# Side-chain chemistry at the interface of a minibinder with SecB

## The starting design

The starting design was a 75-residue minibinder that laid one helix, flanked by strands, against the protein-export protein SecB from Alphaproteobacteria. All structures here were predicted, and every verdict on binding rests on a computed assessment of the interface, not on measurement.

Target sequence: MVDKKANGTAAPETQVQAPLVVNAQYVKDLSFENPAPLANIMNNEERPSISIHIEAQAHNIAEQSFEVVLRIRVDAKRKEAQVFLLDLEYAGAFTIGSEVPEEYIRPILMIECPRILFPFARNIVAMTTQEGGYPALLLTPVDFADLYQRQAAQEPAQEEKTQQDKASDQEIIQ

Starting binder sequence: GRYVFRVEYDGGDVAEVEWDEDRGIALETLIVQGETATRTVLAETEEDARQALKNLAFMYEVYHEILERRRRRAQ

Co-folded model of the target and the binder:
């Protein structure tokens, strides 16, 4: 009895390779500071002010393979006292198809990839704030095309954490 | 409820988002030259669904440009 091994099937030569493949998604880092949960949860007379900073970064990890990191920092304060601080780096590993024109590579990495990652990151923010004893924080949708254009206009300076990115909408906690 | 956001292109190509508001999900469909690709994404709000369609239209442009470049090379 002779088993003939089937070689891997090659894609038909006329079909377009997928321009973007999501190989993996993962939390790179998550920190949550909740210094006085009982006092902060029970204070119903003063709503915290919420500051949200969202940024995306991409770097090459191999030929046509990239890691895109979506960073979300949420700082909740009452006047000068911190209620909570959440700092999330949520990432994915992506492959860009070899036929993707060069001019589309960076927009895919900075617009489409963060859009793919964002709902998962948003759920982590919501669950983390809820488990911290607060109403779940539901981040508003982000227009990553607009964010990308604003970051390009600020070239070459890196965007600092303490600088509010007005392209990112603040969520209203309800 | 369920809502459909759709862009139709010449030749029958389609970018479509079907948003299930109650489940907070959207089904993204892209039809390019008869080939169909679908993906389910989280979409808790109508604006999530509209952003999904905007990005899907961008990805259609990428697919279309790849096909255009193949055609030019074949000439």
């Amino acid at each position: 009895m002779v088993d003939k091994k089937a070689n891997g099937t090659a894609a038909p030569e006329t079909q377009v390779q997928a321009p973007l493949v999501v190989n993996a998604q993962y939390v790179k880092d998550l920190s949550f500071e909740n210094p006085a949960p009982l006092a902060n949860i029970m204070n119903n007379e003063e709503r915290p002010s919420i500051s949200i900073h969202i940024e995306a970064q991409a770097h090459n990890i191999a030929e046509q393979s990239f890691e895109v990191v979506l960073r979300i920092r949420v700082d909740a304060k009452r006047k000068e006292a911190q209620v909570f601080l959440l700092d999330l780096e949520y990432a994915g590993a992506f492959t860009i198809g070899s036929e993707v024109p060069e001019e589309y590579i960076r927009p895919i990495l900075m617009i489409e990839c963060p859009r793919i990652l964002f709902p998962f990151a948003r759920n982590i923010v919501a669950m983390t704030t809820q488990e911290g004893g607060y109403p779940a924080l539901l981040l508003t949708p982000v227009d990553f095309a607009d964010l990308y254009q604003r970051q390009a206009a600020q070239e070459p300076a890196q965007e600092e954490k303490t600088q509010q990115d007005k392209a990112s909408d603040q969520e209203i906690i309800q | 409820g369920r809502y459909v956001f759709r862009v139709e292109y010449d030749g029958g190509d389609v970018a479509e988002v079907e948003w299930d508001e109650d489940r907070g999900i959207a089904l993204e469909t892209l039809i390019v030259q008869g080939e169909t690709a679908t993906r389910t994404v989280l979409a808790e709000t109508e604006e999530d669904a509209r952003q999904a369609l905007k990005n899907l239209a961008f990805m259609y442009e990428v697919y279309h440009e790849i096909l255009e470049r193949r055609r030019r090379r074949a000439q």

In the middle of the binder's helix, Phe58, Met59 and Val62 covered a largely hydrophobic target surface formed by Pro19, Val100, Tyr104, Pro107 and Ile108. Polar contacts lay on either side. Toward the start of the helix, the binder's Asp48 and Lys54 paired with the target's Arg122 and Asp143. Toward its end, the binder's Arg69 paired with the target's Glu103, and Arg70 and Arg73 with Glu99. From the strands, the binder's Glu28 and Arg39 reached the target's Arg115 and Glu112, respectively.

Each candidate carried one or more swaps made on the incumbent, the best design up to that point.

## The polar contacts around Glu112, Arg115 and Arg122

The first candidate combined A52Y, N55D, M59N and Y63V, and the predicted effect on binding was highly unfavorable. No reliable pose emerged, so any explanation rests on the old contacts. The binder's Asn55 had hydrogen-bonded to the target's Glu112, which an aspartate might repel. Tyrosine added bulk beside the target's Arg115, while the other swaps shortened side chains that had rested on its Pro19. None could be blamed individually.

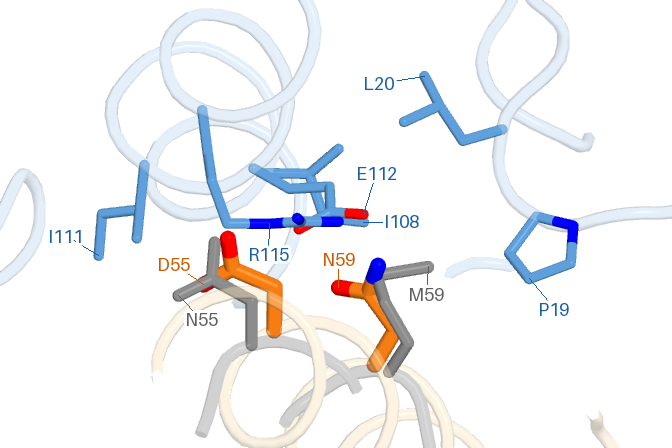
M59N and N55D, laid onto the earlier pose, near the target's Pro19, Glu112 and Arg115, with old side chains gray, new ones orange and target residues blue. Throughout, dashed lines are the polar contacts of just the one model drawn; only those that persist from model to model count as bonds in the text.

With N55T, the modelled interaction kept about the strength of the incumbent's. Threonine hydrogen-bonded to both Glu112 and Arg115 of the target, and the binder's Gln51 also bonded to Arg115. However, the salt bridges from the binder's Glu28 and Arg39 disappeared, perhaps cancelling those gains. The swap was not retained.

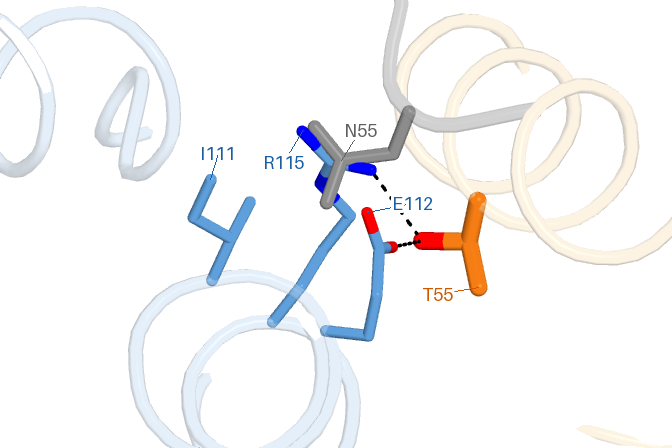
N55T beside the target's Ile111, Glu112 and Arg115.

After D48E and R69A, the binder was expected to bind more loosely. Asp48 had formed a salt bridge with the target's Arg122, and Arg69 had lain on Pro101 while pairing with Glu103. Glutamate preserved the charge at a longer reach, whereas alanine offered neither charge nor much surface. With no dependable pose, their contributions remained unresolved.

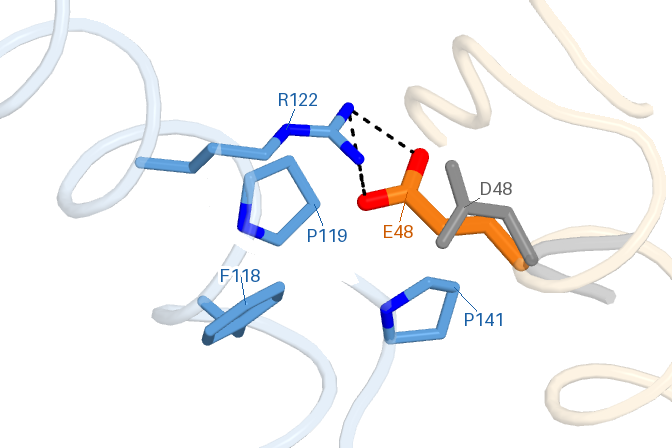
D48E near the target's Pro119, Arg122 and Pro141.

For V41I, the prediction was essentially no change in affinity. On its strand, Val41 had made no consistent contact, and isoleucine only grazed the target's Arg115, apparently too lightly to matter.

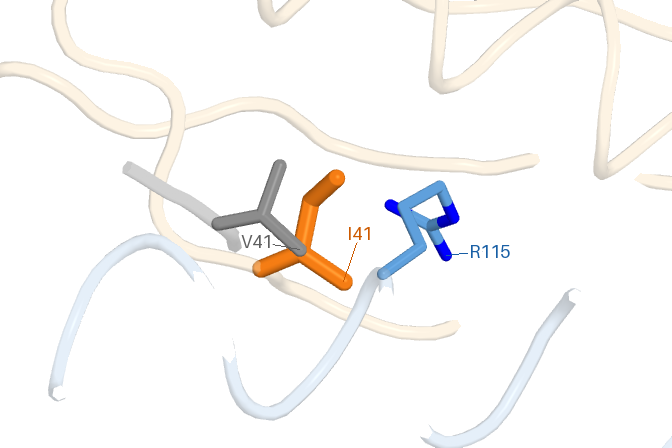
V41I and the target's Arg115.

## The hydrophobic surface and its margins

Carrying F58V and Y63W, the binder was predicted to bind the target less readily. Phe58 had covered the target's Tyr104, Pro107 and Ile108, but valine merely brushed Pro107 and Ile111. Tryptophan kept the tyrosine's contacts with Val16 and Pro19 and added Ala18. An underfilled hydrophobic surface at position 58 was a plausible cause, although neither swap was tested alone.

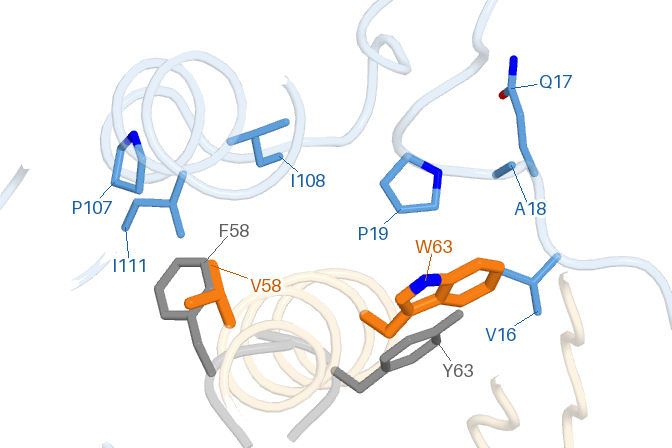
Y63W and F58V with the target's Val16, Ala18, Pro19, Pro107, Ile108 and Ile111.

The computed effect of R70M was unfavorable for binding, and the candidate could not be placed with confidence. Arg70 had paired with the target's Glu99, hydrogen-bonded to the backbone of Gln15 and lain against Val16. Methionine could imitate its aliphatic stem but not its charged, hydrogen-bonding tip, which suggested that the polar contacts mattered.

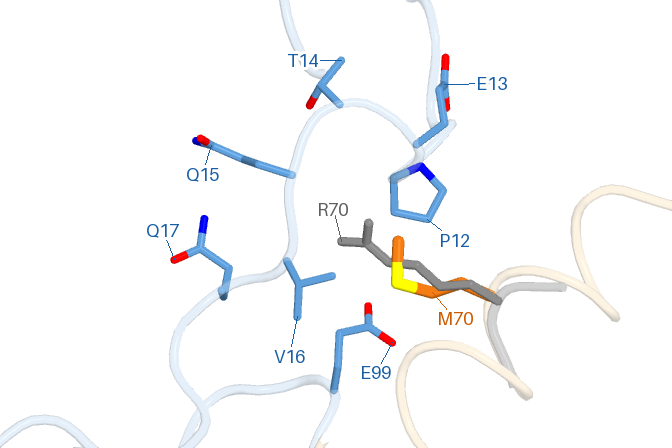
R70M near the target's Gln15, Val16 and Glu99.

With E28K and E47V together, the predicted interaction lost a great deal of strength against the incumbent. Again there was no trustworthy pose. The binder's Glu28 had formed a salt bridge with the target's Arg115, so lysine may have turned attraction into repulsion. Valine, a poor helix former, also replaced a helical residue that had rested on the target's Pro141.

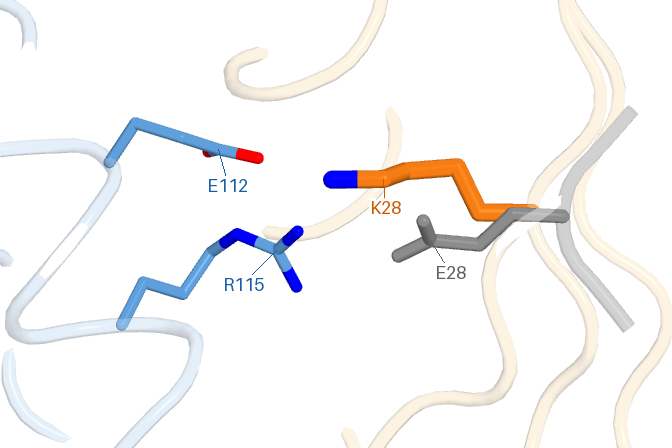
E28K, laid onto the earlier pose, beside the target's Glu112 and Arg115.

After L42S and R69M, the model indicated looser binding. Serine still met the target's Pro119, though it had less hydrophobic surface to offer than leucine. Methionine stayed on Pro101 but gave up the salt bridge to Glu103. Elsewhere, the binder's Glu44 parted from the target's Arg122, and Arg70 from Val16. Both candidates lacking Arg69 thus fell behind, but each carried another swap.

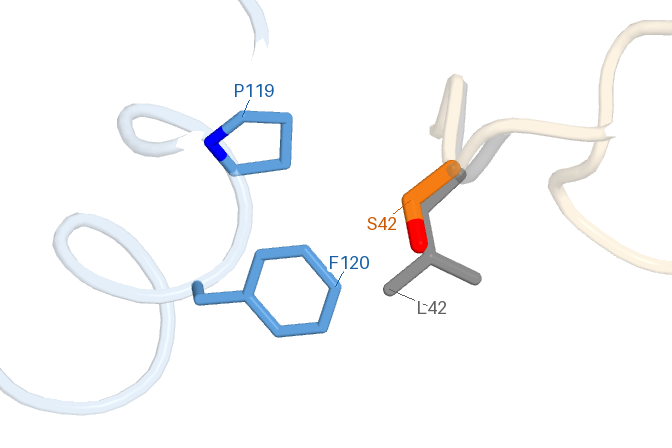
L42S by the target's Pro119 and Phe120, with the old binder laid onto the new pose.

For E47L, predicted affinity was about unchanged. Leucine rested on the target's Pro141 as glutamate had, while the binder's Ile66 lost touch with Val16. Position 47 evidently did not need its charge, which pointed toward E28K in the earlier pair without clearing valine.

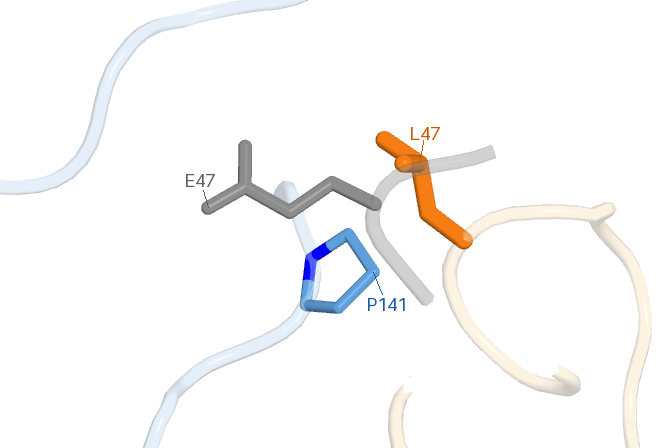
E47L against the target's Pro141.

With F58L and E61K, the binder was expected to bind the target more readily. Leucine kept the contacts with the target's Tyr104 and Pro107 and exchanged Ile108 for Ile111. Lysine lay against Tyr104, which glutamate had scarcely reached. Leucine seemed to have the reach that valine lacked, and lysine may have suited this acidic region, but the credit could not be divided. This candidate became the incumbent.

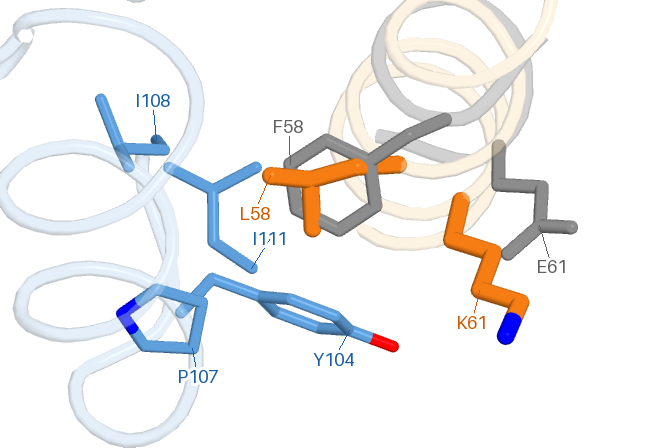
F58L and E61K with the target's Tyr104, Pro107, Ile108 and Ile111.

## The helix face from Pro141 to Val16

Q51L had a favorable predicted effect on binding. Glutamine had rested on the target's Asp143, and leucine held that contact while extending to Pro141. Covering the nonpolar proline ring with a hydrophobic side chain probably explained the gain, which belonged to this swap alone. Leu51 was carried forward.

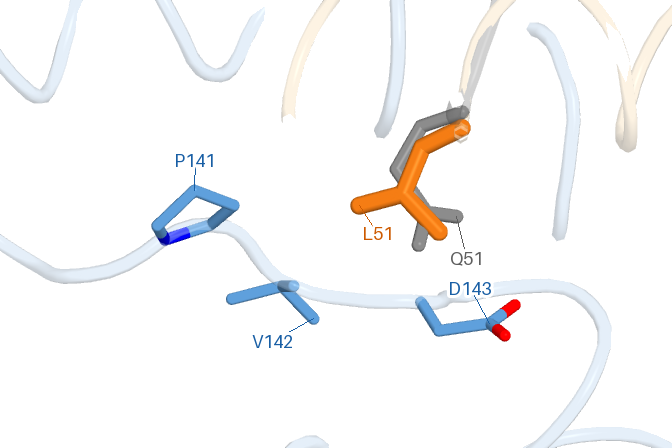
Q51L beside the target's Pro141, Val142 and Asp143.

The candidate with V41I and H64K made an interaction computed to be about as strong as the incumbent's. Either residue at position 41 only skimmed the target's Arg115, and neither residue at position 64 engaged the target consistently. Both swaps were left behind.

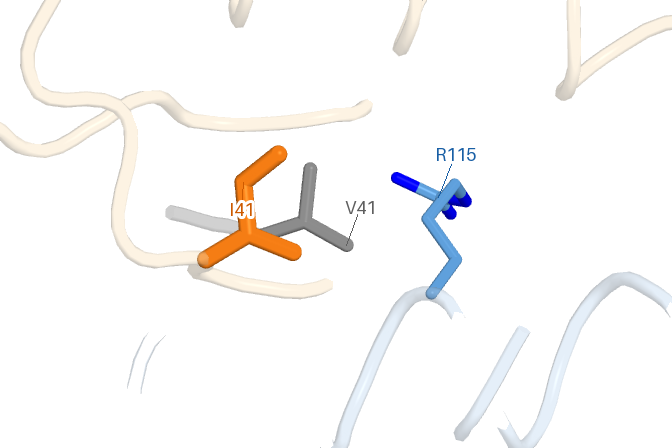
V41I near the target's Arg115.

After N55Q and E65W, the binder was predicted to bind much more loosely. Asn55, which in this incumbent simply lay against the target's Arg115, became a glutamine that also touched Ile111. Tryptophan stayed on Pro101, as glutamate had. However, the binder's Arg69 left Pro101, and Arg73 lost its salt bridge to Glu99. The bulky ring may have disturbed this end of the helix, though the contacts did not fully explain so large a drop.

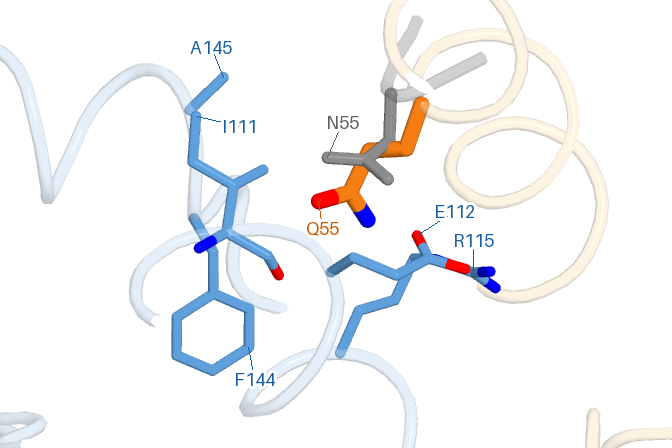
N55Q among the target's Ile111, Glu112 and Arg115.

For N55S, K61P, Y63F and R73A, the predicted outcome was a loss of affinity. Serine gained hydrogen bonds to the target's Glu112 and Arg115, and phenylalanine added Val16 to the Pro19 contact, but alanine abandoned Glu99. Although proline still touched Tyr104, the binder's Leu58 lost Tyr104 and Pro107, and Met59 lost Glu112. Proline cannot donate a backbone hydrogen bond and may have distorted the helix, but its effect was not isolated.

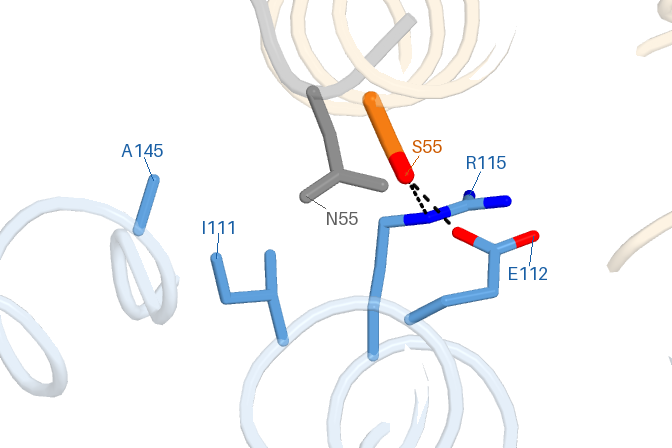
N55S beside the target's Ile111, Glu112 and Arg115.

Given E28Q, A37Q, N55T and Y63L, the binder was predicted to bind the target more readily. Glu28 had paired with the target's Arg115 but also sat near the like-charged Glu112. Glutamine hydrogen-bonded to Arg115 without that repulsion. Thr55 bonded to both residues and touched Ile111. Leu63 rested on Val16 instead of Pro19, Gln37 grazed the target's loop from Val16 to Pro19, and the binder's Asp48 lost a contact with Pro141. Since N55T alone had been neutral earlier, the gain may have depended on its new context or on the other swaps. All were carried forward.

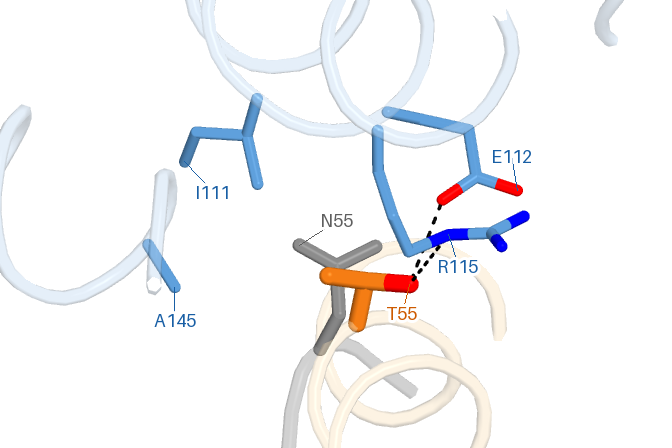
N55T with the target's Ile111, Glu112, Arg115 and Ala145.

## The resulting interface

That last candidate was the best overall, with a confidently modelled interface and far better predicted binding than the start. It carried E28Q, A37Q, Q51L, N55T, F58L, E61K and Y63L.

Final binder sequence: GRYVFRVEYDGGDVAEVEWDEDRGIALQTLIVQGETQTRTVLAETEEDARLALKTLALMYKVLHEILERRRRRAQ

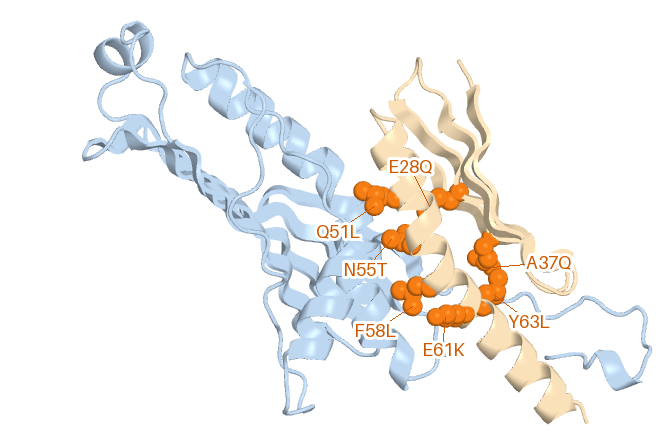
The final complex, with the target pale blue, the binder pale orange and the side chains that differ from the start shown as orange spheres.

The predictions favored a hydrophobic helix face, with the binder's Leu58, Met59 and Val62 covering the target's Pro19, Tyr104, Pro107, Ile108 and Ile111, and Lys61 alongside Tyr104. At the margins, they favored leucine at binder positions 42, 51 and 63, against the target's Pro119, Pro141 and Val16, respectively. Opposite the target's Glu112 and Arg115, the best design used neutral hydrogen-bonding residues, Gln28 and Thr55. It also kept complementary charges: Asp48 for the target's Arg122, Lys54 for Asp143, and Arg70 and Arg73 for Glu99.

The clearest evidence, from single swaps, supported leucine at position 51 and arginine at 70, and showed tolerance of the hydrophobic replacements tried at 41 and 47. More tentatively, because these came in combination, the predictions argued against a positive charge at 28, aspartate or glutamine at 55, small side chains at 42 and 58, tryptophan at 65, removal of Arg69, and proline within the helix.